A leucine on a loop of the target, a bacterial YdhG-like domain-containing protein, lay at the centre of this site, and all three CDRs of the starting nanobody reached it.

Target sequence: MSDSTVEDFLKSYNPEVRQLVLKTRAVVLAVIPDAIEQVDSPSKIIAYGFGLKYADLICAIAPYKSYVNLIFSQAAQLPDPRGLLTGTGKRARHVKIKTATDIESPGVRSLLEAAVASMTH

Starting nanobody: QVQLQESGGGLVQAGGSLRLSCTVSGRDLGSDVLGWFRQAAGKGREFVAAMIWDRDITYHTDSVKGRFTISKDSAKNTMYLQMNSLKPEDTAVYYCAHIRRTYVDNLESGVDNWGQGTQVTVSS

A model of the two together, with the target as the first chain:
């Protein structure tokens, strides 16, 4: 049932981007199976966290025309030894995902695991 | 478009209980977030409690925690707010809300549809 909401959100994106989102989503949910998933259509993201407020946000998937960003809301203190995070915000950073290989990078899984660990403290 | 209708408000003595209902129509609820807000006379609208409809997950503001319980009846598309140990400061118009955007600092800013409100008056 939650899959139909994600499917509706993705209807306006081309098939390659839809597949990147779905593969990224699968990785996120594999690392964080208990995440509360919320589609925010006005912001054009799929958000994941353990509550309802911004401080509870772990990450979000933002599709674009030809790529996907995996956004980490509180990334300033995340270990990123592979240098995958980019962006200029005070706290949020993202991993740019252009291909399925980018999603499969061990660095993406490591970042997700670190983000979850930082929330449980 | 979701429609929300509250009921169950009224006058009650301090220490008493009321149960508010919010019937939802116009949309099949899945992982939608529904909530209760309240507005005392002359004050802004404040968050009380929320639930994720298809999950067993609820949230309550600190001032009502332990006294108010949010719940649902899926067959009736109805959310409830059970209010126990009521105090005069709980006097307010209570609104049912559909919260479209979460992961925000102010949950009111994420609301896209409000009910018309139901008055709760707690006398001393």
């Amino acid at each position: 049932m939650s899959d139909s909401t994600v499917e509706d959100f993705l209807k306006s994106y081309n098939p390659e981007v839809r597949q990147l989102v779905l593969k990224t989503r699968a990785v996120v949910l594999a690392v964080i199976p208990d995440a509360i998933e919320q589609v925010d259509s006005p912001s054009k993201i799929i958000a994941y966290g353990f509550g309802l407020k911004y401080a509870d946000l772990i990450c979000a998937i933002a599709p674009y025309k030809s790529y996907v960003n995996l956004i980490f809301s509180q990334a300033a203190q995340l270990p990123d030894p592979r240098g995958l995070l980019t962006g200029t915000g005070k706290r949020a950073r993202h991993v740019k995902i252009k291909t399925a290989t980018d999603i499969e990078s061990p660095g993406v899984r490591s970042l997700l695991e670190a983000a979850v660990a930082s929330m449980t403290h | 478009q979701v429609q929300l209708q509250e009921s169950g408000g009224g006058l009650v003595q301090a220490g008493g209980s009321l149960r508010l209902s919010c019937t939802v129509s116009g949309r099949d609820l899945g992982s939608d977030v529904l909530g209760w807000f309240r507005q005392a006379a002359g004050k802004g609208r404040e968050f009380v409690a929320a639930m994720i409809w298809d999950r067993d997950i609820t949230y309550h503001t600190d001032s009502v925690k332990g006294r108010f319980t949010i719940s649902k009846d899926s067959a009736k598309n109805t959310m409830y707010l059970q209010m126990n140990s009521l105090k005069p400061e709980d006097t307010a118009v209570y609104y049912c809300a559909h919260i479209r955007r979460t992961y925000v600092d102010n949950l009111e800013s994420g609301v896209d549809n409000w009910g018309q409100g139901t008055q709760v008056t707690v006398s001393s």

Every structure and every effect on binding described here came from computational prediction, and none was measured. Numbering runs sequentially along each chain and follows no antibody scheme.

That leucine, target Leu52, was surrounded by binder Val33, Ile52, Tyr59, Thr102 and Leu107. Binder Tyr103 paired with its backbone and lay against the target strand from Ala47 to Gly49. Each trial mutated the incumbent, meaning the best design so far.

Trial 1 combined Tyr59Asn in CDR2 with Tyr103Trp and Asp105Ser in CDR3, and it underperformed the starting design in silico. Binder Tyr59 had rested on target Gly51 and Leu52, Tyr103 had hydrogen-bonded to the target backbone at Ile36, Gly49 and Gly51, and Asp105 had only grazed the surface. The variant could not be placed reliably, so no single mutation could be blamed.

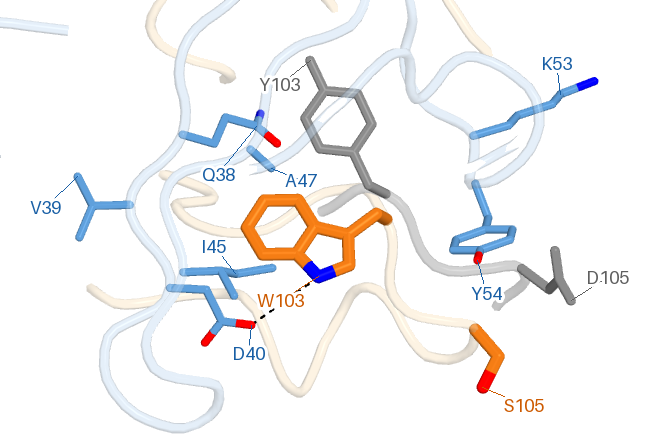
Tyr103Trp and Asp105Ser near target Gln38, Ala47, Lys53 and Tyr54, with old side chains gray, new ones orange and target residues blue. Here and below, any dashes link polar atoms that lie close in one sampled model; the description keeps to bonds found in a majority of the models.

Trial 2, Ala50His and Arg55Gln in CDR2, gave a far poorer predicted binder. Binder Ala50 had sat at the edge of target Leu52, while Arg55 had hydrogen-bonded to the backbone of target Ala35. Crowding by histidine or loss of that bond may have been responsible, but no dependable pose emerged to show it.

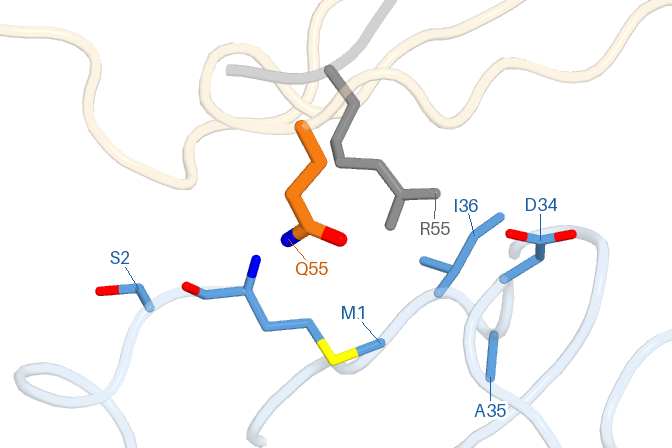
Arg55Gln beside target Asp34, Ala35 and Ile36.

Thr102Val in CDR3, trial 3, left predicted affinity about the same and was not kept. Valine, which has a methyl in place of threonine's hydroxyl, stayed on target Leu52 and added packing and a backbone hydrogen bond with target Gln38. Losses elsewhere may have offset this, including binder Tyr103's contacts with target Gly51.

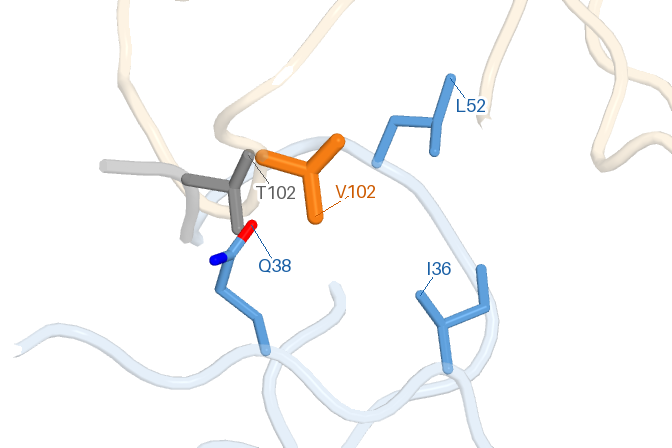
Thr102Val among target Ile36, Gln38 and Leu52.

In trial 4, Tyr103Gln was expected to reduce affinity. The tyrosine had covered target Ala47, Tyr48, Gly49 and Leu57, whereas the glutamine variant found no convincing placement. A flexible polar side chain probably could not replace a broad ring on this surface.

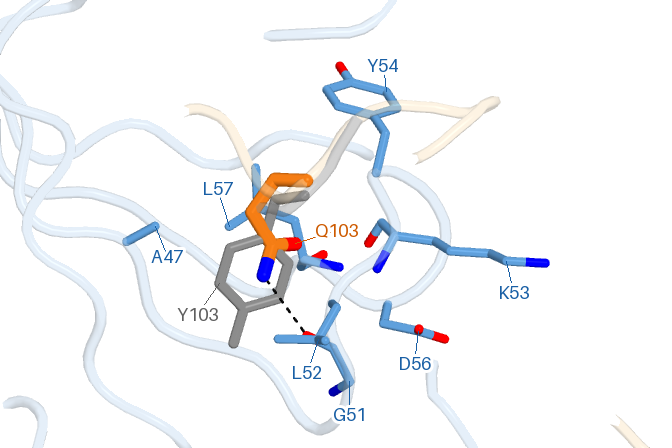
Tyr103Gln with target Ala47, Gly51, Leu52 and Leu57.

Trial 5 made Ser31Lys in CDR1, a predicted gain that became the incumbent. Serine had only brushed target Gln38, and lysine was modelled near target Arg25, a like charge that did not explain the result. The benefit may have been indirect, since binder Arg55 now packed against target Asp34 and binder Thr102 against target Gln38.

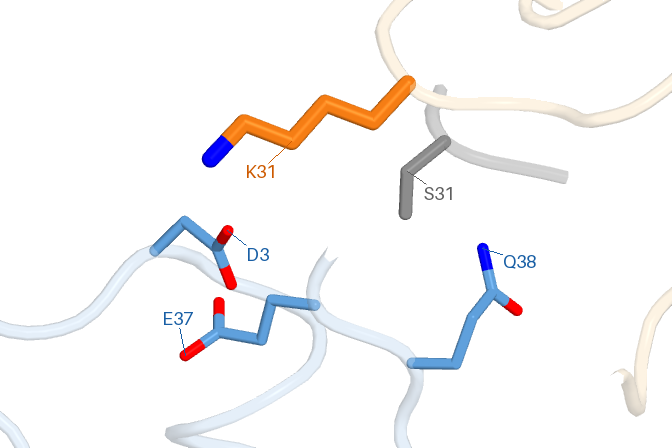
Ser31Lys near target Asp3, Glu37 and Gln38.

Val104Thr in CDR3 performed on a par with the incumbent in silico in trial 6 and was set aside. Valine had made only glancing contact with target Leu52, Lys53 and Tyr54 in the incumbent. The similarly shaped but more polar threonine formed a backbone-to-backbone hydrogen bond with target Leu52, while binder Tyr103 lost its packing on target Lys53.

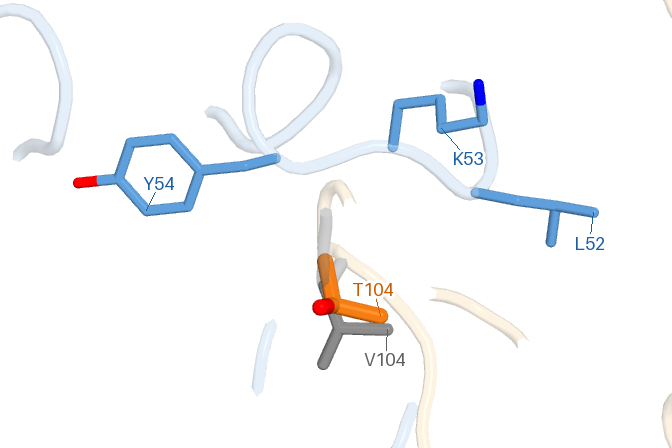
Val104Thr alongside target Leu52, Lys53 and Tyr54.

With Arg100Asn in CDR3, trial 7, the modelled interface deteriorated. Arginine had lightly touched target Gln38, Val39 and Ser41. The shorter asparagine settled against target Pro42 and the pose shifted, with binder Arg55 losing its packing on target Asp34 and binder Tyr59 leaving target Gly51. Despite its slight contact, the arginine may have helped to orient the nanobody.

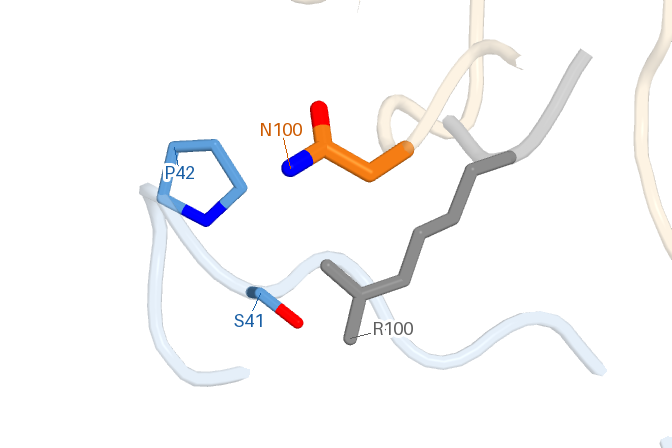
Arg100Asn next to target Ser41 and Pro42.

Trial 8, Thr102Ile, outperformed the incumbent in silico and was carried forward with Lys31. Isoleucine retained threonine's packing on target Gln38 and Leu52 and added a backbone hydrogen bond to Gln38, as did binder Arg100. Binder framework residue Phe47 also reached target Leu52. Since valine had been neutral in an earlier background, isoleucine's extra nonpolar bulk probably mattered more than removal of the hydroxyl.

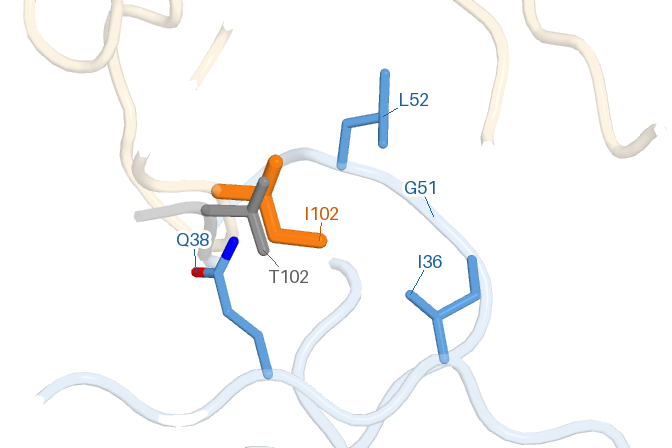
Thr102Ile among target Ile36, Gln38, Gly51 and Leu52.

Trial 9 paired Tyr103Phe with Leu107Phe in CDR3, giving a better predicted binder, and both were kept. Without its hydroxyl, binder residue 103 gave up hydrogen bonds to the backbone of target Ile36 and Gly49, but it gained packing on target Ile36 and Gly51 and kept its backbone pairing with Leu52. Binder Phe107 covered target Lys53 as well as the Leu52 that leucine had contacted. Broader nonpolar packing may have outweighed the lost bonds, although neither mutation was tested alone.

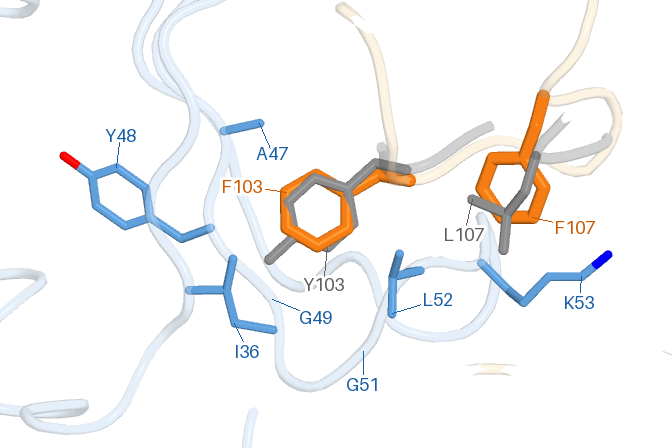
Tyr103Phe and Leu107Phe with target Ile36, Gly49, Gly51, Leu52 and Lys53.

Tyr59Val made no appreciable difference to predicted binding in trial 10, so the incumbent stood. Tyrosine had been lying against target Lys53, and valine contacted both that residue and target Leu52. Binder Val33 regained Leu52, while binder Asp105 lost a salt bridge to Lys53. An aromatic ring therefore seemed dispensable at this CDR2 position.

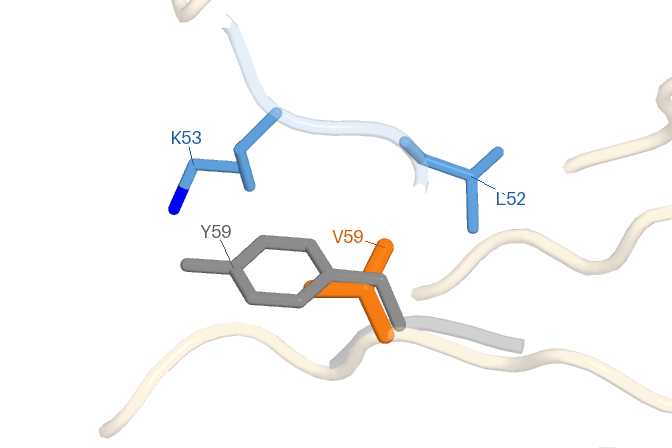
Tyr59Val beside target Leu52 and Lys53.

Trial 11 restored starting residues through Lys31Ser, Phe103Tyr and Phe107Leu, and the result was a predicted loss. In the incumbent, binder Lys31 formed a salt bridge with target Glu37, which serine could not make. Binder Tyr103 recovered its hydrogen bonds to the target backbone but no longer packed on target Ile36 or Gly51, and Leu107 fell short of target Lys53. This supported the incumbent's three residues as a group without separating their contributions.

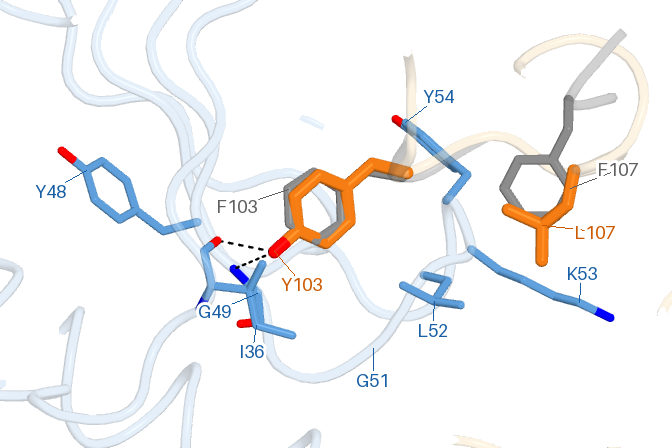
Phe103Tyr and Phe107Leu near target Ile36, Gly49, Leu52 and Lys53.

In trial 12, Asp54Asn in CDR2 with Val104Thr and Glu108Leu in CDR3 was expected to enhance affinity, and all three joined the incumbent. Binder residue 104 switched its backbone partner from target Tyr54 to Leu52, which also gained contact with binder Val33 and Tyr59. Binder positions 54 and 108 had no persistent target contact before or after. Because Val104Thr alone had earlier been neutral, removing the two negative charges may have helped, but the contacts did not establish this.

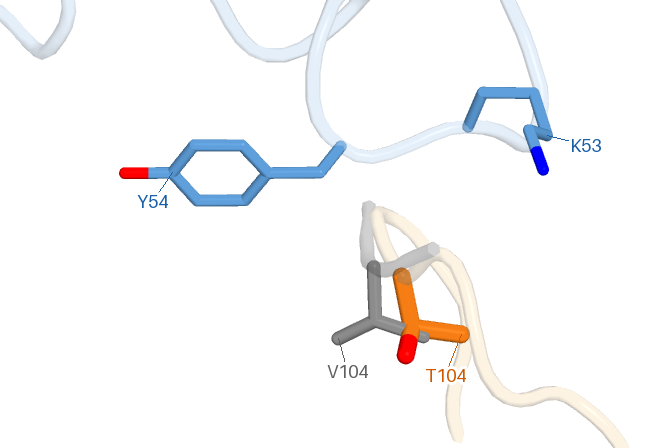
Val104Thr next to target Lys53 and Tyr54.

Ile102Leu with Phe107Leu, trial 13, underperformed by a wide margin in silico. Binder Leu102 made the same contacts with target Gln38 and Leu52 as isoleucine had. Target Lys53, however, lost both the packing from binder residue 107 and the salt bridge from Asp105, and binder Val33 left target Leu52. Phe107Leu had been part of a milder loss in trial 11, so isoleucine's branching near the backbone may also have mattered, though this was not isolated.

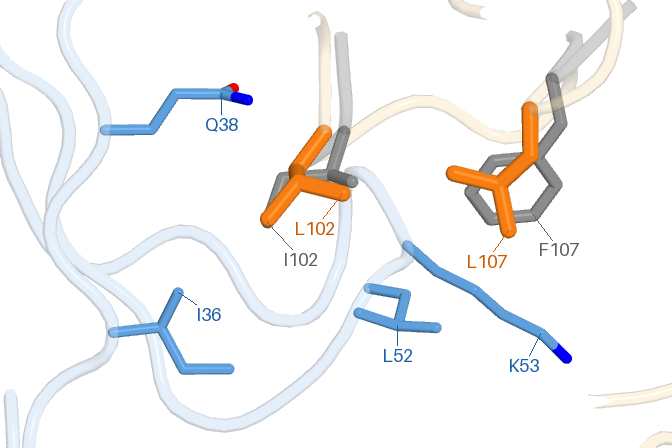
Ile102Leu and Phe107Leu among target Ile36, Gln38, Leu52 and Lys53.

Trial 14 introduced Tyr59Pro and yielded a poorer predicted binder. Proline held on to target Leu52 but not Lys53, and the salt bridge from binder Asp105 disappeared. Valine had lost that bridge without penalty, so the likelier causes were the missing Lys53 packing or proline's constraint on the binder backbone.

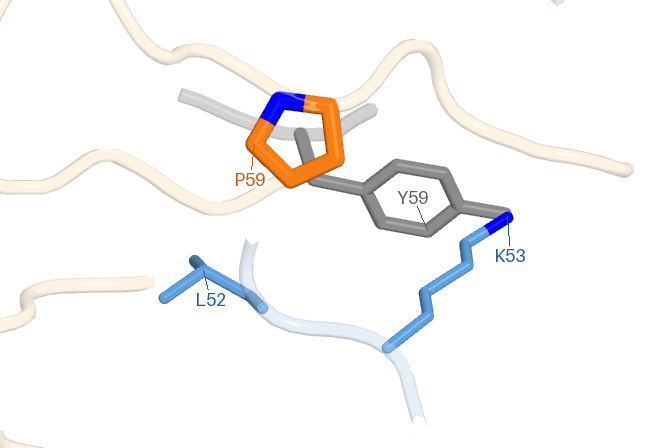
Tyr59Pro beside target Leu52 and Lys53.

Trial 15 brought together Arg55Tyr, Arg100Trp and Ile102Asn, for a large predicted loss. Binder Arg55 had hydrogen-bonded to the backbone of target Asp34 and Ala35, Arg100 and Ile102 had made backbone hydrogen bonds with target Gln38, and Ile102 had packed on target Gln38 and Leu52. A polar asparagine plausibly suited that leucine poorly, but without a trustworthy pose the effects could not be separated.

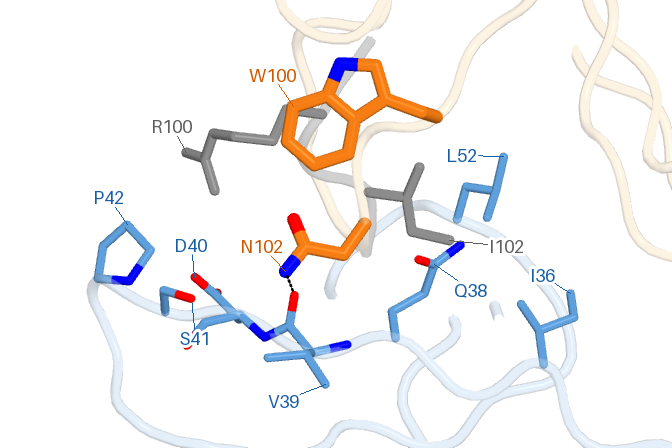
Ile102Asn and Arg100Trp with target Ile36, Gln38, Asp40, Pro42 and Leu52.

The best design overall was that of trial 12, carrying Ser31Lys, Asp54Asn, Thr102Ile, Tyr103Phe, Val104Thr, Leu107Phe and Glu108Leu. It was a far better predicted binder than the start, and its interface was modelled with confidence.

Final nanobody: QVQLQESGGGLVQAGGSLRLSCTVSGRDLGKDVLGWFRQAAGKGREFVAAMIWNRDITYHTDSVKGRFTISKDSAKNTMYLQMNSLKPEDTAVYYCAHIRRIFTDNFLSGVDNWGQGTQVTVSS

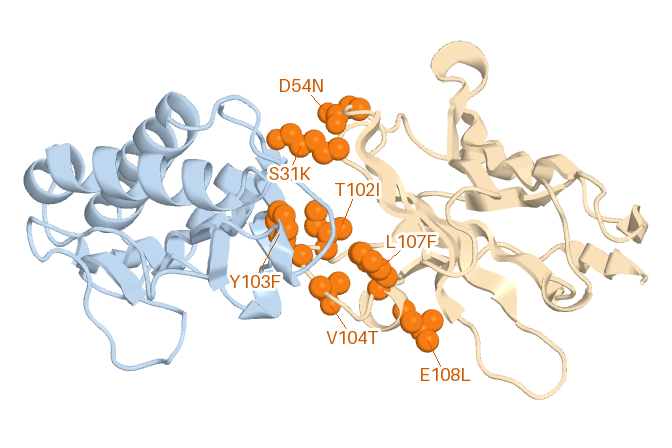
The whole final complex, with the target pale blue, the binder pale orange and side chains that differ from the start shown as orange spheres.

The predictions favored a nonpolar enclosure of target Leu52, extended over target Ile36 and Lys53 and secured by backbone hydrogen bonds from CDR3. On the binder, the core was isoleucine at 102, an aromatic ring at 103 and a side chain at 107 large enough to reach target Lys53, with phenylalanine at both 103 and 107 the best pairing tried. Binder Val33, Ile52 and Ile57 completed the patch, and position 59 accepted tyrosine or valine. Around the rim, the preferred design had binder Lys31 facing target Glu37, binder Asp105 facing target Lys53, arginines at 55 and 100, and uncharged residues at 54, 104 and 108, though several of these were judged only in combination. The predictions disfavored glutamine at 103, asparagine at 100 and proline at 59. The largest predicted losses came from combinations that replaced binder Arg55 or Ile102, so both appeared worth preserving.